Scientist: A tyrosine on one strand of the target lies against both phenylalanines of our nanobody's CDR2. The target is a GAF domain-containing protein from Salinisphaera orenii: MDEVLEQLATAVESDDLEALVRPFLSILERVSGLESTYMTRIDTDRGIQDILFARNSGDLTVAEGLTVPWGDTLCKRALEDDVTWATDVPTRWGDSAAAGELGLVTYVNEPVTIGDDRVYGTCAARARRGCRKRPTRAA

The starting nanobody, numbered sequentially, is: EVQLVESGGGLVQTGGSLRLSCTASGSILSLQDMGWYRQVPGTQYELVAGIYDYFFIKYEDSVKGRFTISRDNAKNTLYLQMNSLKPEDTGMYYCAGRKPGRSELSWGQGTQVTVSS

Structure prediction before any mutation:
């Protein structure tokens, strides 16, 4: 992990960032078993994040190429709580709509500062499999 | 409070396509979670497609590969592109969303989709 993060820091200012990150997300998915792996760029002063790259191998999909508010996202909760690995998402962040509606059980956030103090997060998530009923919303 | 207004429903034959629109009264990016729900008479509401934390996308299994949820921030509009429609897709379709930190969804009025044999 540390060697890959150092390679990312070196590549961040080049058009080759995508070529480095996409294979890394593939490796992370194989090693961790987490079905969605993605990289974001975070601007906490403006309250926004860019979803740069995403790899999705299961039902959970992370949309890439977006600039979105920081909001009350799981990325923000993990960063503010200084949590890098959570296997207890329903207990820890049970009031998160994303956690509940998506059935997330595991969330990983590895923040890194690259270049001109830009904060990047390498994130991964997995929904619970098997017999668990998916939540449905009654209006 | 955000108001959501759906449009684009109608009657279509099996195999046809429809595009649903949901226009928000304010900035659509004020809504951290948004989705399309449907109700067939006599059943509970079910999520069709949702966007959570602005960027996590989930589809109900029966629509996966046929339906696409998307958002146009400049137009303050959430879309549902529905292709290869089946009679089982018939129902009232609702747009719903919520702001950061809120537990309750704000709902639109609904738009009827009817898929004939």
């Amino acid at each position: 992990m540390d060697e890959v993060l150092e390679q990312l820091a070196t590549a961040v200012e080049s058009d080759d960032l995508e070529a480095l990150v996409r294979p890394f997300l593939s490796i992370l998915e194989r090693v961790s078993g987490l079905e969605s792996t993605y990289m974001t760029r975070i601007d906490t002063d403006r309250g926004i994040q860019d979803i740069l790259f995403a790899r999705n191998s299961g039902d959970l999909t992370v949309a890439e190429g977006l600039t979105v508010p920081w909001g009350d996202t799981l990325c923000k909760r993990a960063l503010e709580d200084d949590v890098t690995w959570a296997t207890d998402v329903p207990t820890r962040w049970g009031d998160s709509a994303a956690a509940g509606e998506l059935g997330l059980v595991t969330y990983v956030n590895e923040p890194v500062t690259i270049g001109d103090d830009r904060v990047y997060g390498t994130c991964a998530a997995r929904a619970r499999r098997g017999c668990r009923k998916r939540p449905t919303r009654a209006a | 409070e955000v108001q959501l207004v759906e449009s684009g429903g109608g009657l279509v034959q099996t195999g046809g396509s429809l595009r649903l629109s949901c226009t928000a009264s304010g900035s659509i990016l004020s809504l951290q979670d948004m989705g399309w729900y449907r109700q067939v008479p006599g059943t509970q509401y079910e999520l069709v497609a949702g966007i959570y934390d602005y960027f996590f996308i989930k589809y109900e299994d029966s629509v996966k590969g046929r339906f696409t949820i998307s958002r146009d921030n400049a137009k303050n509009t959430l879309y549902l592109q529905m292709n290869s429609l089946k009679p089982e897709d018939t129902g009232m379709y609702y747009c719903a969303g919520r702001k950061p930190g809120r537990s309750e969804l704000s709902w639109g009025q609904g738009t009827q989709v009817t898929v004939s044999s």

Colleague: That is the target's Tyr38. All structures and binding effects here are computed, with none tested experimentally. Each round mutates the binder and is compared with the best design so far, the reference.

Scientist: Binder Lys58 touches target Leu102 and hydrogen-bonds to Glu101's backbone; binder Leu105 has no steady partner. Rate p.Lys58Arg with p.Leu105Tyr.

Colleague: Neutral, most likely, so the reference stays. Arg58 bonds to target Leu102's backbone instead and Tyr105 only grazes the target, apparently an even trade.

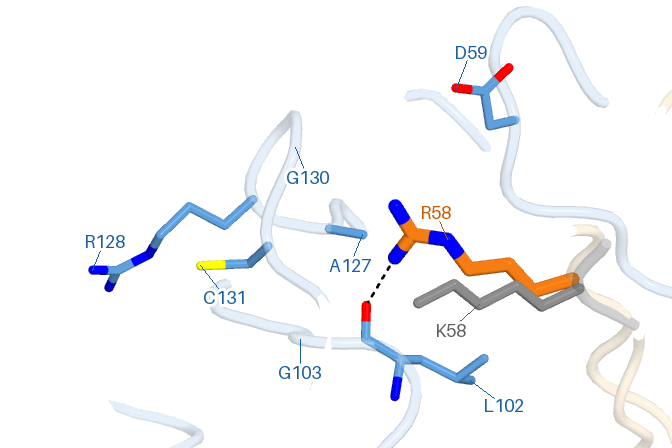
The p.Lys58Arg site near target Leu102 and Arg128, with the old side chain gray, the new orange and target residues blue. The close-ups each come from a single predicted structure, whose polar contacts are dashed; some don't hold up in repeat predictions, and the text doesn't count them.

Scientist: Binder Phe55 touches target Tyr38, Ile51 and Val62; Phe56 touches Tyr38, Leu60, Val62 and Leu102. Tag p.Phe55Tyr with p.Phe56Asn: better, worse or tie?

Colleague: Worse, as predicted binding goes. Tyr55 hydrogen-bonds to target Tyr38 and Asn56 to Arg126, but Asn56 retains only Leu102 of its hydrophobic partners, which may be the cost.

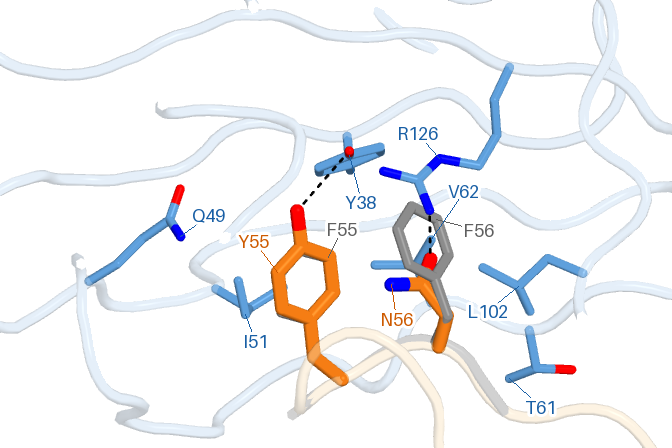
Mutations p.Phe55Tyr and p.Phe56Asn near target Tyr38, Val62 and Arg126.

Scientist: Binder Tyr52 rests on target Ala98, Glu101 and Leu102. Is binding worse or better with p.Tyr52His plus p.Leu105Ile, at that idle CDR3 position?

Colleague: Predicted worse. His52 keeps those partners and Ile105 finds none, so the contacts explain little. Histidine may be too polar here.

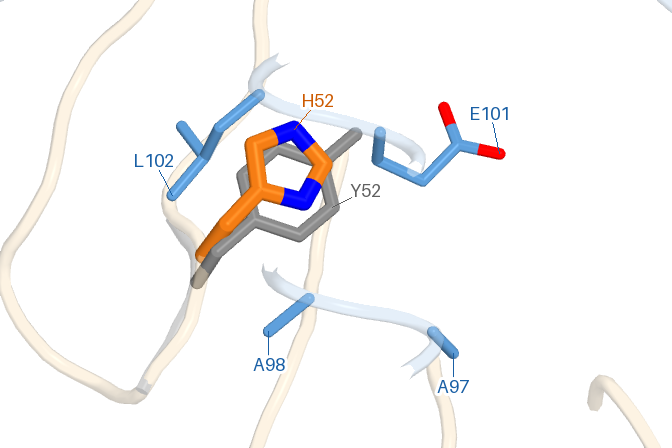
The p.Tyr52His site beside target Ala98, Glu101 and Leu102.

Scientist: Back to binder Phe55, on target Tyr38, Ile51 and Val62, and Lys58, on Leu102. Tell me whether p.Phe55Ile with p.Lys58Arg affects binding.

Colleague: It seems to: modeled binding improves, giving a new reference. Ile55 keeps that hydrophobic patch and adds target Leu66, while Arg58 bonds to the backbones of Leu102 and Arg128. Either could contribute.

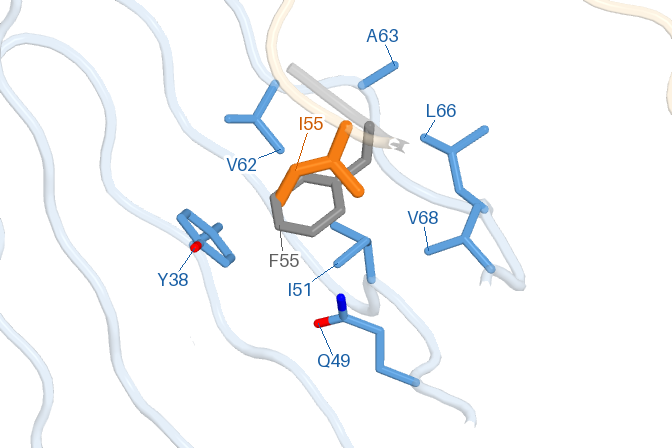
The p.Phe55Ile site among target Tyr38, Ile51, Val62 and Leu66.

Scientist: Binder Tyr54 lies on target Val68, Pro69 and Thr73, and binder Arg102 brushes Ala97. True or false: p.Tyr54Trp with p.Arg102Leu strengthens binding.

Colleague: False; predicted binding weakens. Trp54 adds target Gly71, but the new leucine has no lasting contact and binder Arg98 leaves Ala97. The cause could be either mutation.

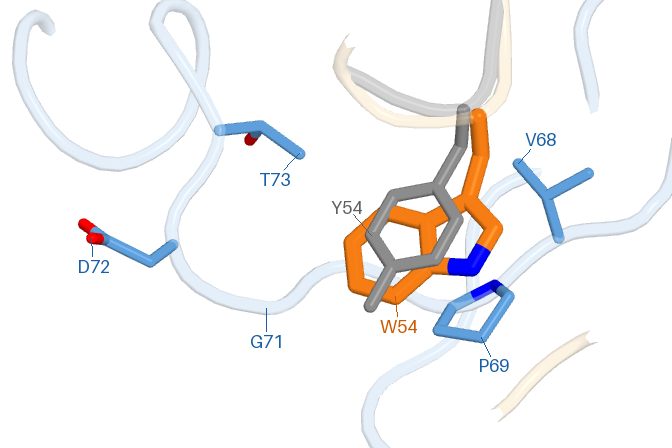
The p.Tyr54Trp site near target Val68, Pro69 and Gly71.

Scientist: In CDR1, binder Leu29 touches target Pro69. How do you rate p.Leu29Phe?

Colleague: Beneficial, most likely, and it becomes the reference. The ring covers target Val68 too, and binder Phe56 gains Leu104 and Tyr107, so the benefit may partly be indirect.

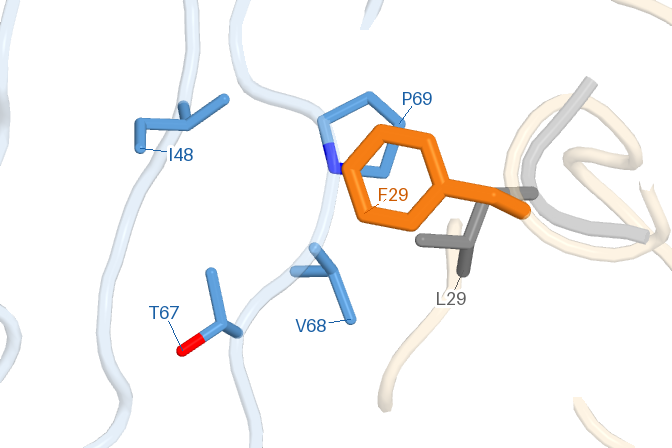
The p.Leu29Phe site beside target Val68 and Pro69.

Scientist: Binder Ile55 sits against target Tyr38, Ile51 and Val62. Better, worse or tie for p.Ile55Val?

Colleague: Worse, by prediction. Val55 touches target Ile51 and Val68 but loses Tyr38 and Val62. It is probably too short to span the patch.

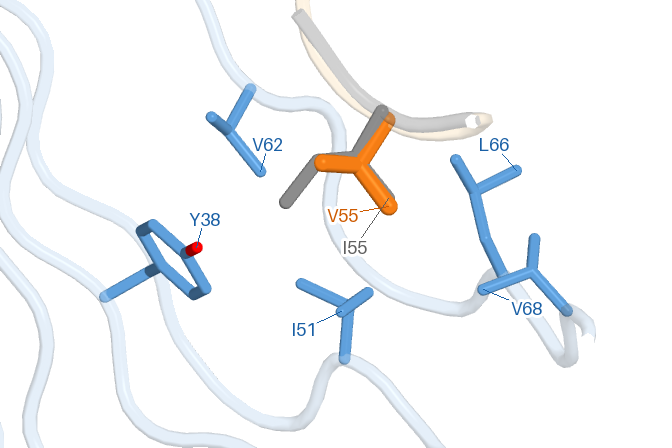
The p.Ile55Val site near target Tyr38, Ile51 and Val68.

Scientist: Binder Tyr52 covers target Ala97, Ala98, Glu101 and Leu102, while Phe56 nestles among Leu60, Val62, Leu102, Leu104, Tyr107 and Ala125. Is binding worse or better with p.Tyr52Trp and p.Phe56Ser?

Colleague: Far worse in the prediction, with no reliable pose to inspect. Serine would plausibly leave that hydrophobic pocket empty, though tryptophan might also crowd the helix.

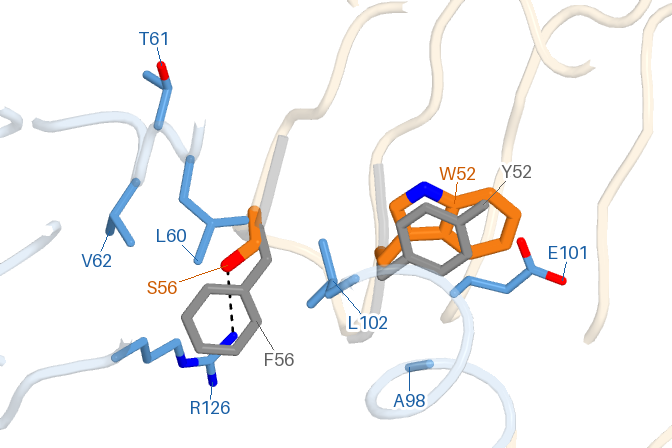
Mutations p.Tyr52Trp and p.Phe56Ser, with target Leu60, Val62, Glu101 and Leu102.

Scientist: Take binder Tyr52 alone, on that same target helix. Does p.Tyr52Asn affect binding?

Colleague: It seems to: computed binding weakens. Asn52 hydrogen-bonds to target Glu101 and keeps Leu102 but leaves both alanines. A polar bond apparently cannot replace nonpolar cover.

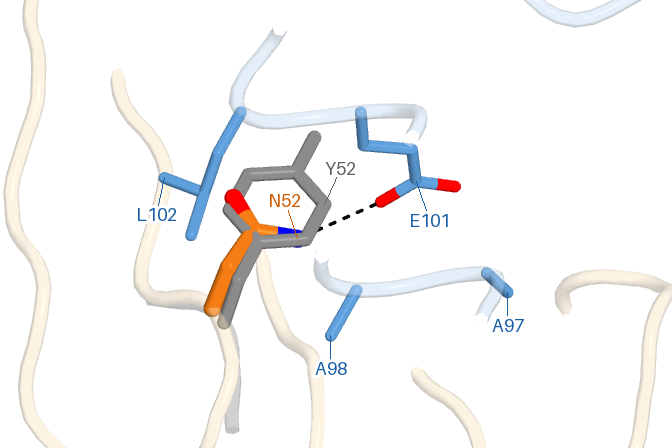
The p.Tyr52Asn site beside target Glu101 and Leu102.

Scientist: Binder Asp53 touches target Thr73 and hydrogen-bonds to Leu74's backbone; Arg58 bonds to the backbones of Leu102 and Arg128. True or false: p.Asp53Leu with p.Arg58Trp strengthens binding.

Colleague: False; it is expected to be much weaker. Leu53 meets target Leu74 and Ala98, and Trp58 meets Arg132, but those hydrogen bonds vanish. Greasy contact seems a poor substitute at one or both positions.

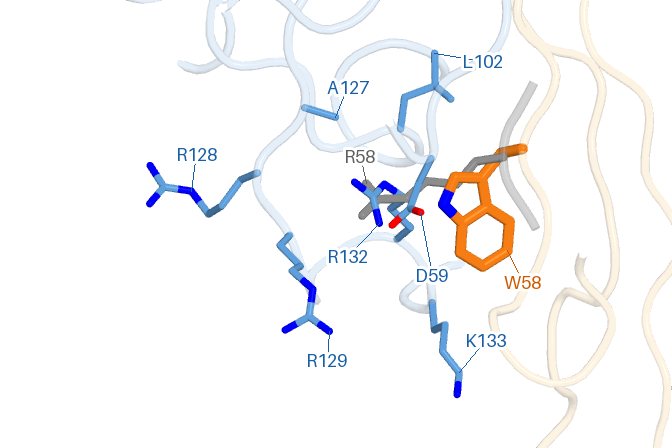
The p.Arg58Trp site near target Leu102, Arg128 and Arg132.

Scientist: Binder Tyr52 still lies along the helix at target Glu101, and Tyr54 on Val68, Pro69 and Thr73. Rate p.Tyr52Leu with p.Tyr54Ser.

Colleague: Likely beneficial, and this pair carries forward. Leu52 keeps target Glu101 and Leu102, Ser54 keeps just Val68, and binder Tyr37 now hydrogen-bonds to Glu101. Smaller side chains may let the framework approach, with position 52 remaining nonpolar.

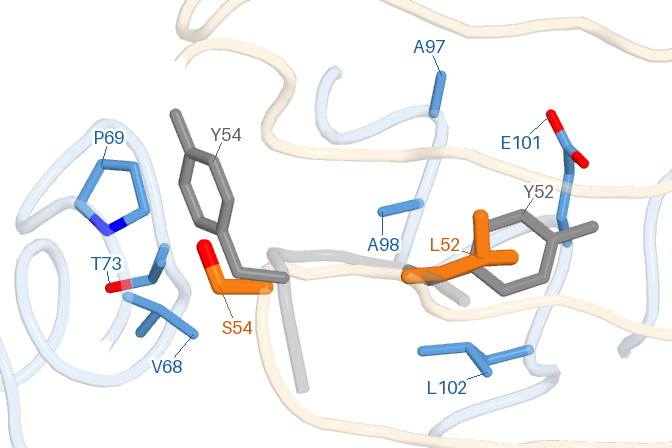
Mutations p.Tyr52Leu and p.Tyr54Ser near target Val68, Glu101 and Leu102.

Scientist: Binder Phe29 now touches target Thr67, Val68 and Pro69; Ile55 touches Tyr38, Ile51, Val62 and Val68. Which tag fits p.Phe29Ser with p.Ile55Tyr?

Colleague: Better, the prediction says, so the reference changes. Ser29 has no steady partner, but Tyr55 spans the patch, reaches target Gln49 and hydrogen-bonds to Tyr38 and Ala63's backbone. That may outweigh the lost ring, and suggests Asn56 was the earlier problem, though Tyr55 is never isolated.

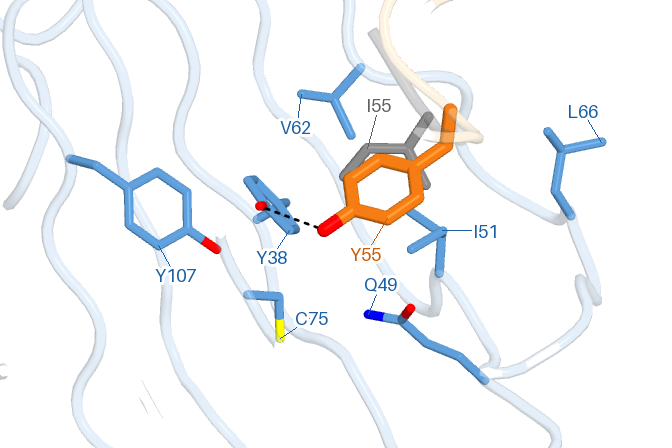
The p.Ile55Tyr site among target Tyr38, Gln49, Ile51 and Val62.

Scientist: Binder Phe56 contacts target Tyr38, Leu60, Val62, Leu102 and Ala125. Worse or better with p.Phe56Trp?

Colleague: Worse, as modeled. Trp56 keeps them all and adds target Ser36 and Leu104, yet binder Gln32, Tyr37 and Val40 lose contacts. The larger ring may nudge the nanobody out of position.

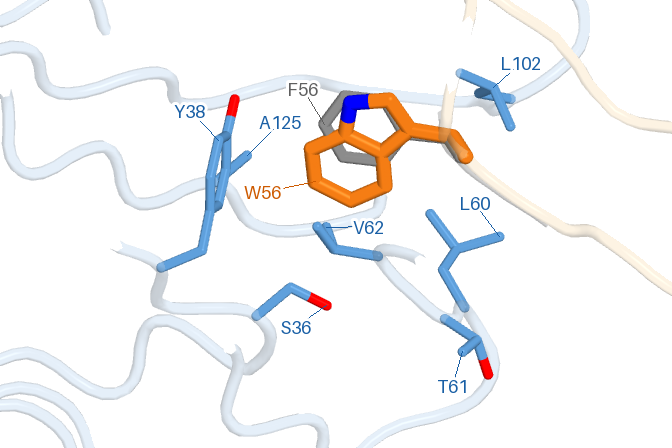
The p.Phe56Trp site among target Ser36, Tyr38, Leu60 and Leu102.

Scientist: Binder Tyr59 skims target Arg132, and Gly101 skims Asp72. Tell me whether p.Tyr59Trp with p.Gly101Pro matters.

Colleague: It appears to: predicted binding drops. Trp59 reaches target Thr61, Pro101 makes no steady contact, and binder Gln32 loses its packing against Gly71 and Asp72. Proline may constrain CDR3 awkwardly, but that is uncertain.

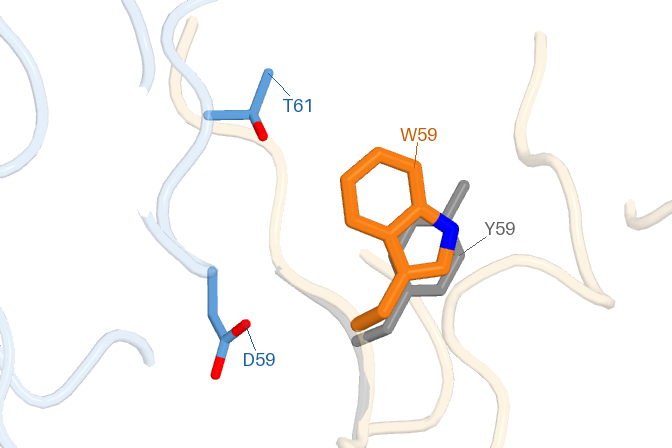
The p.Tyr59Trp site near target Asp59 and Thr61.

Scientist: Binder Arg98 touches target Ala97 and forms a salt bridge with Glu101. True or false: p.Arg98Lys strengthens binding.

Colleague: False; computed binding falls sharply. Lys98 holds neither partner, and binder Tyr37 loses Glu101 too. The charge is unchanged, so arginine's reach and forked tip probably matter.

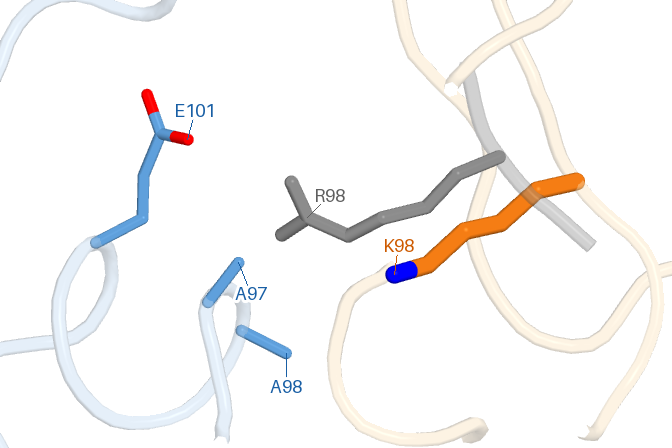
The p.Arg98Lys site near target Ala97 and Glu101.

Scientist: Binder Gln32 lies against target Gly71 and Asp72, hydrogen-bonding to the latter's backbone. Rate p.Gln32Ser.

Colleague: Very harmful, most likely, and no trustworthy pose emerges. Serine is presumably too short to reach that loop.

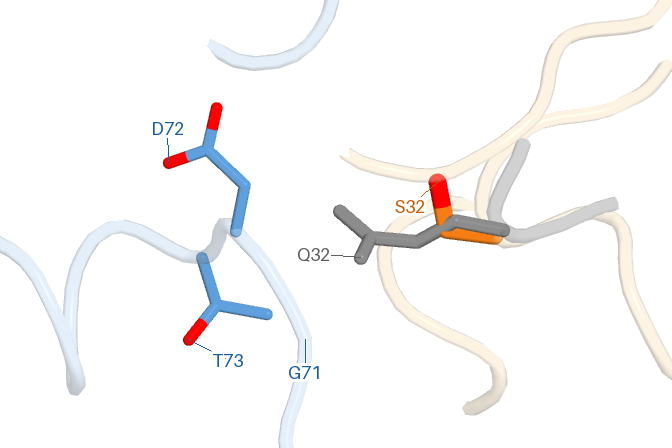
The p.Gln32Ser variant laid onto the earlier design's pose, near target Gly71, Asp72 and Thr73.

Scientist: Which design is best overall?

Colleague: The one carrying p.Leu29Ser, p.Tyr52Leu, p.Tyr54Ser, p.Phe55Tyr and p.Lys58Arg. It is predicted to bind far better than the start, with a confidently modeled interface: EVQLVESGGGLVQTGGSLRLSCTASGSISSLQDMGWYRQVPGTQYELVAGILDSYFIRYEDSVKGRFTISRDNAKNTLYLQMNSLKPEDTGMYYCAGRKPGRSELSWGQGTQVTVSS

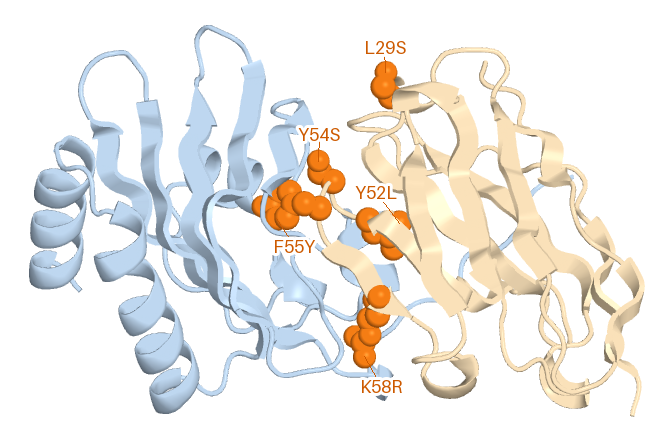
The final complex, with target pale blue, binder pale orange and side chains differing from the start as orange spheres.

Scientist: What does this target want from a binder?

Colleague: The predictions favor a closely fitted hydrophobic center: binder Phe56 against target Leu60, Val62 and Leu102, a side chain at 55 large enough to span Tyr38, Ile51 and Val62, and a nonpolar one such as leucine at 52. Around it they favor polar anchors: binder Gln32, Asp53 and Arg58 bonding to target backbone, and Arg98 and Tyr37 holding Glu101. Binder positions 29 and 54 can be small, at least alongside their partner mutations.

They argue against shortening Gln32, lysine at 98, valine at 55, small polar residues at 52 or 56, tryptophan at 56, and making 53 and 58 both hydrophobic.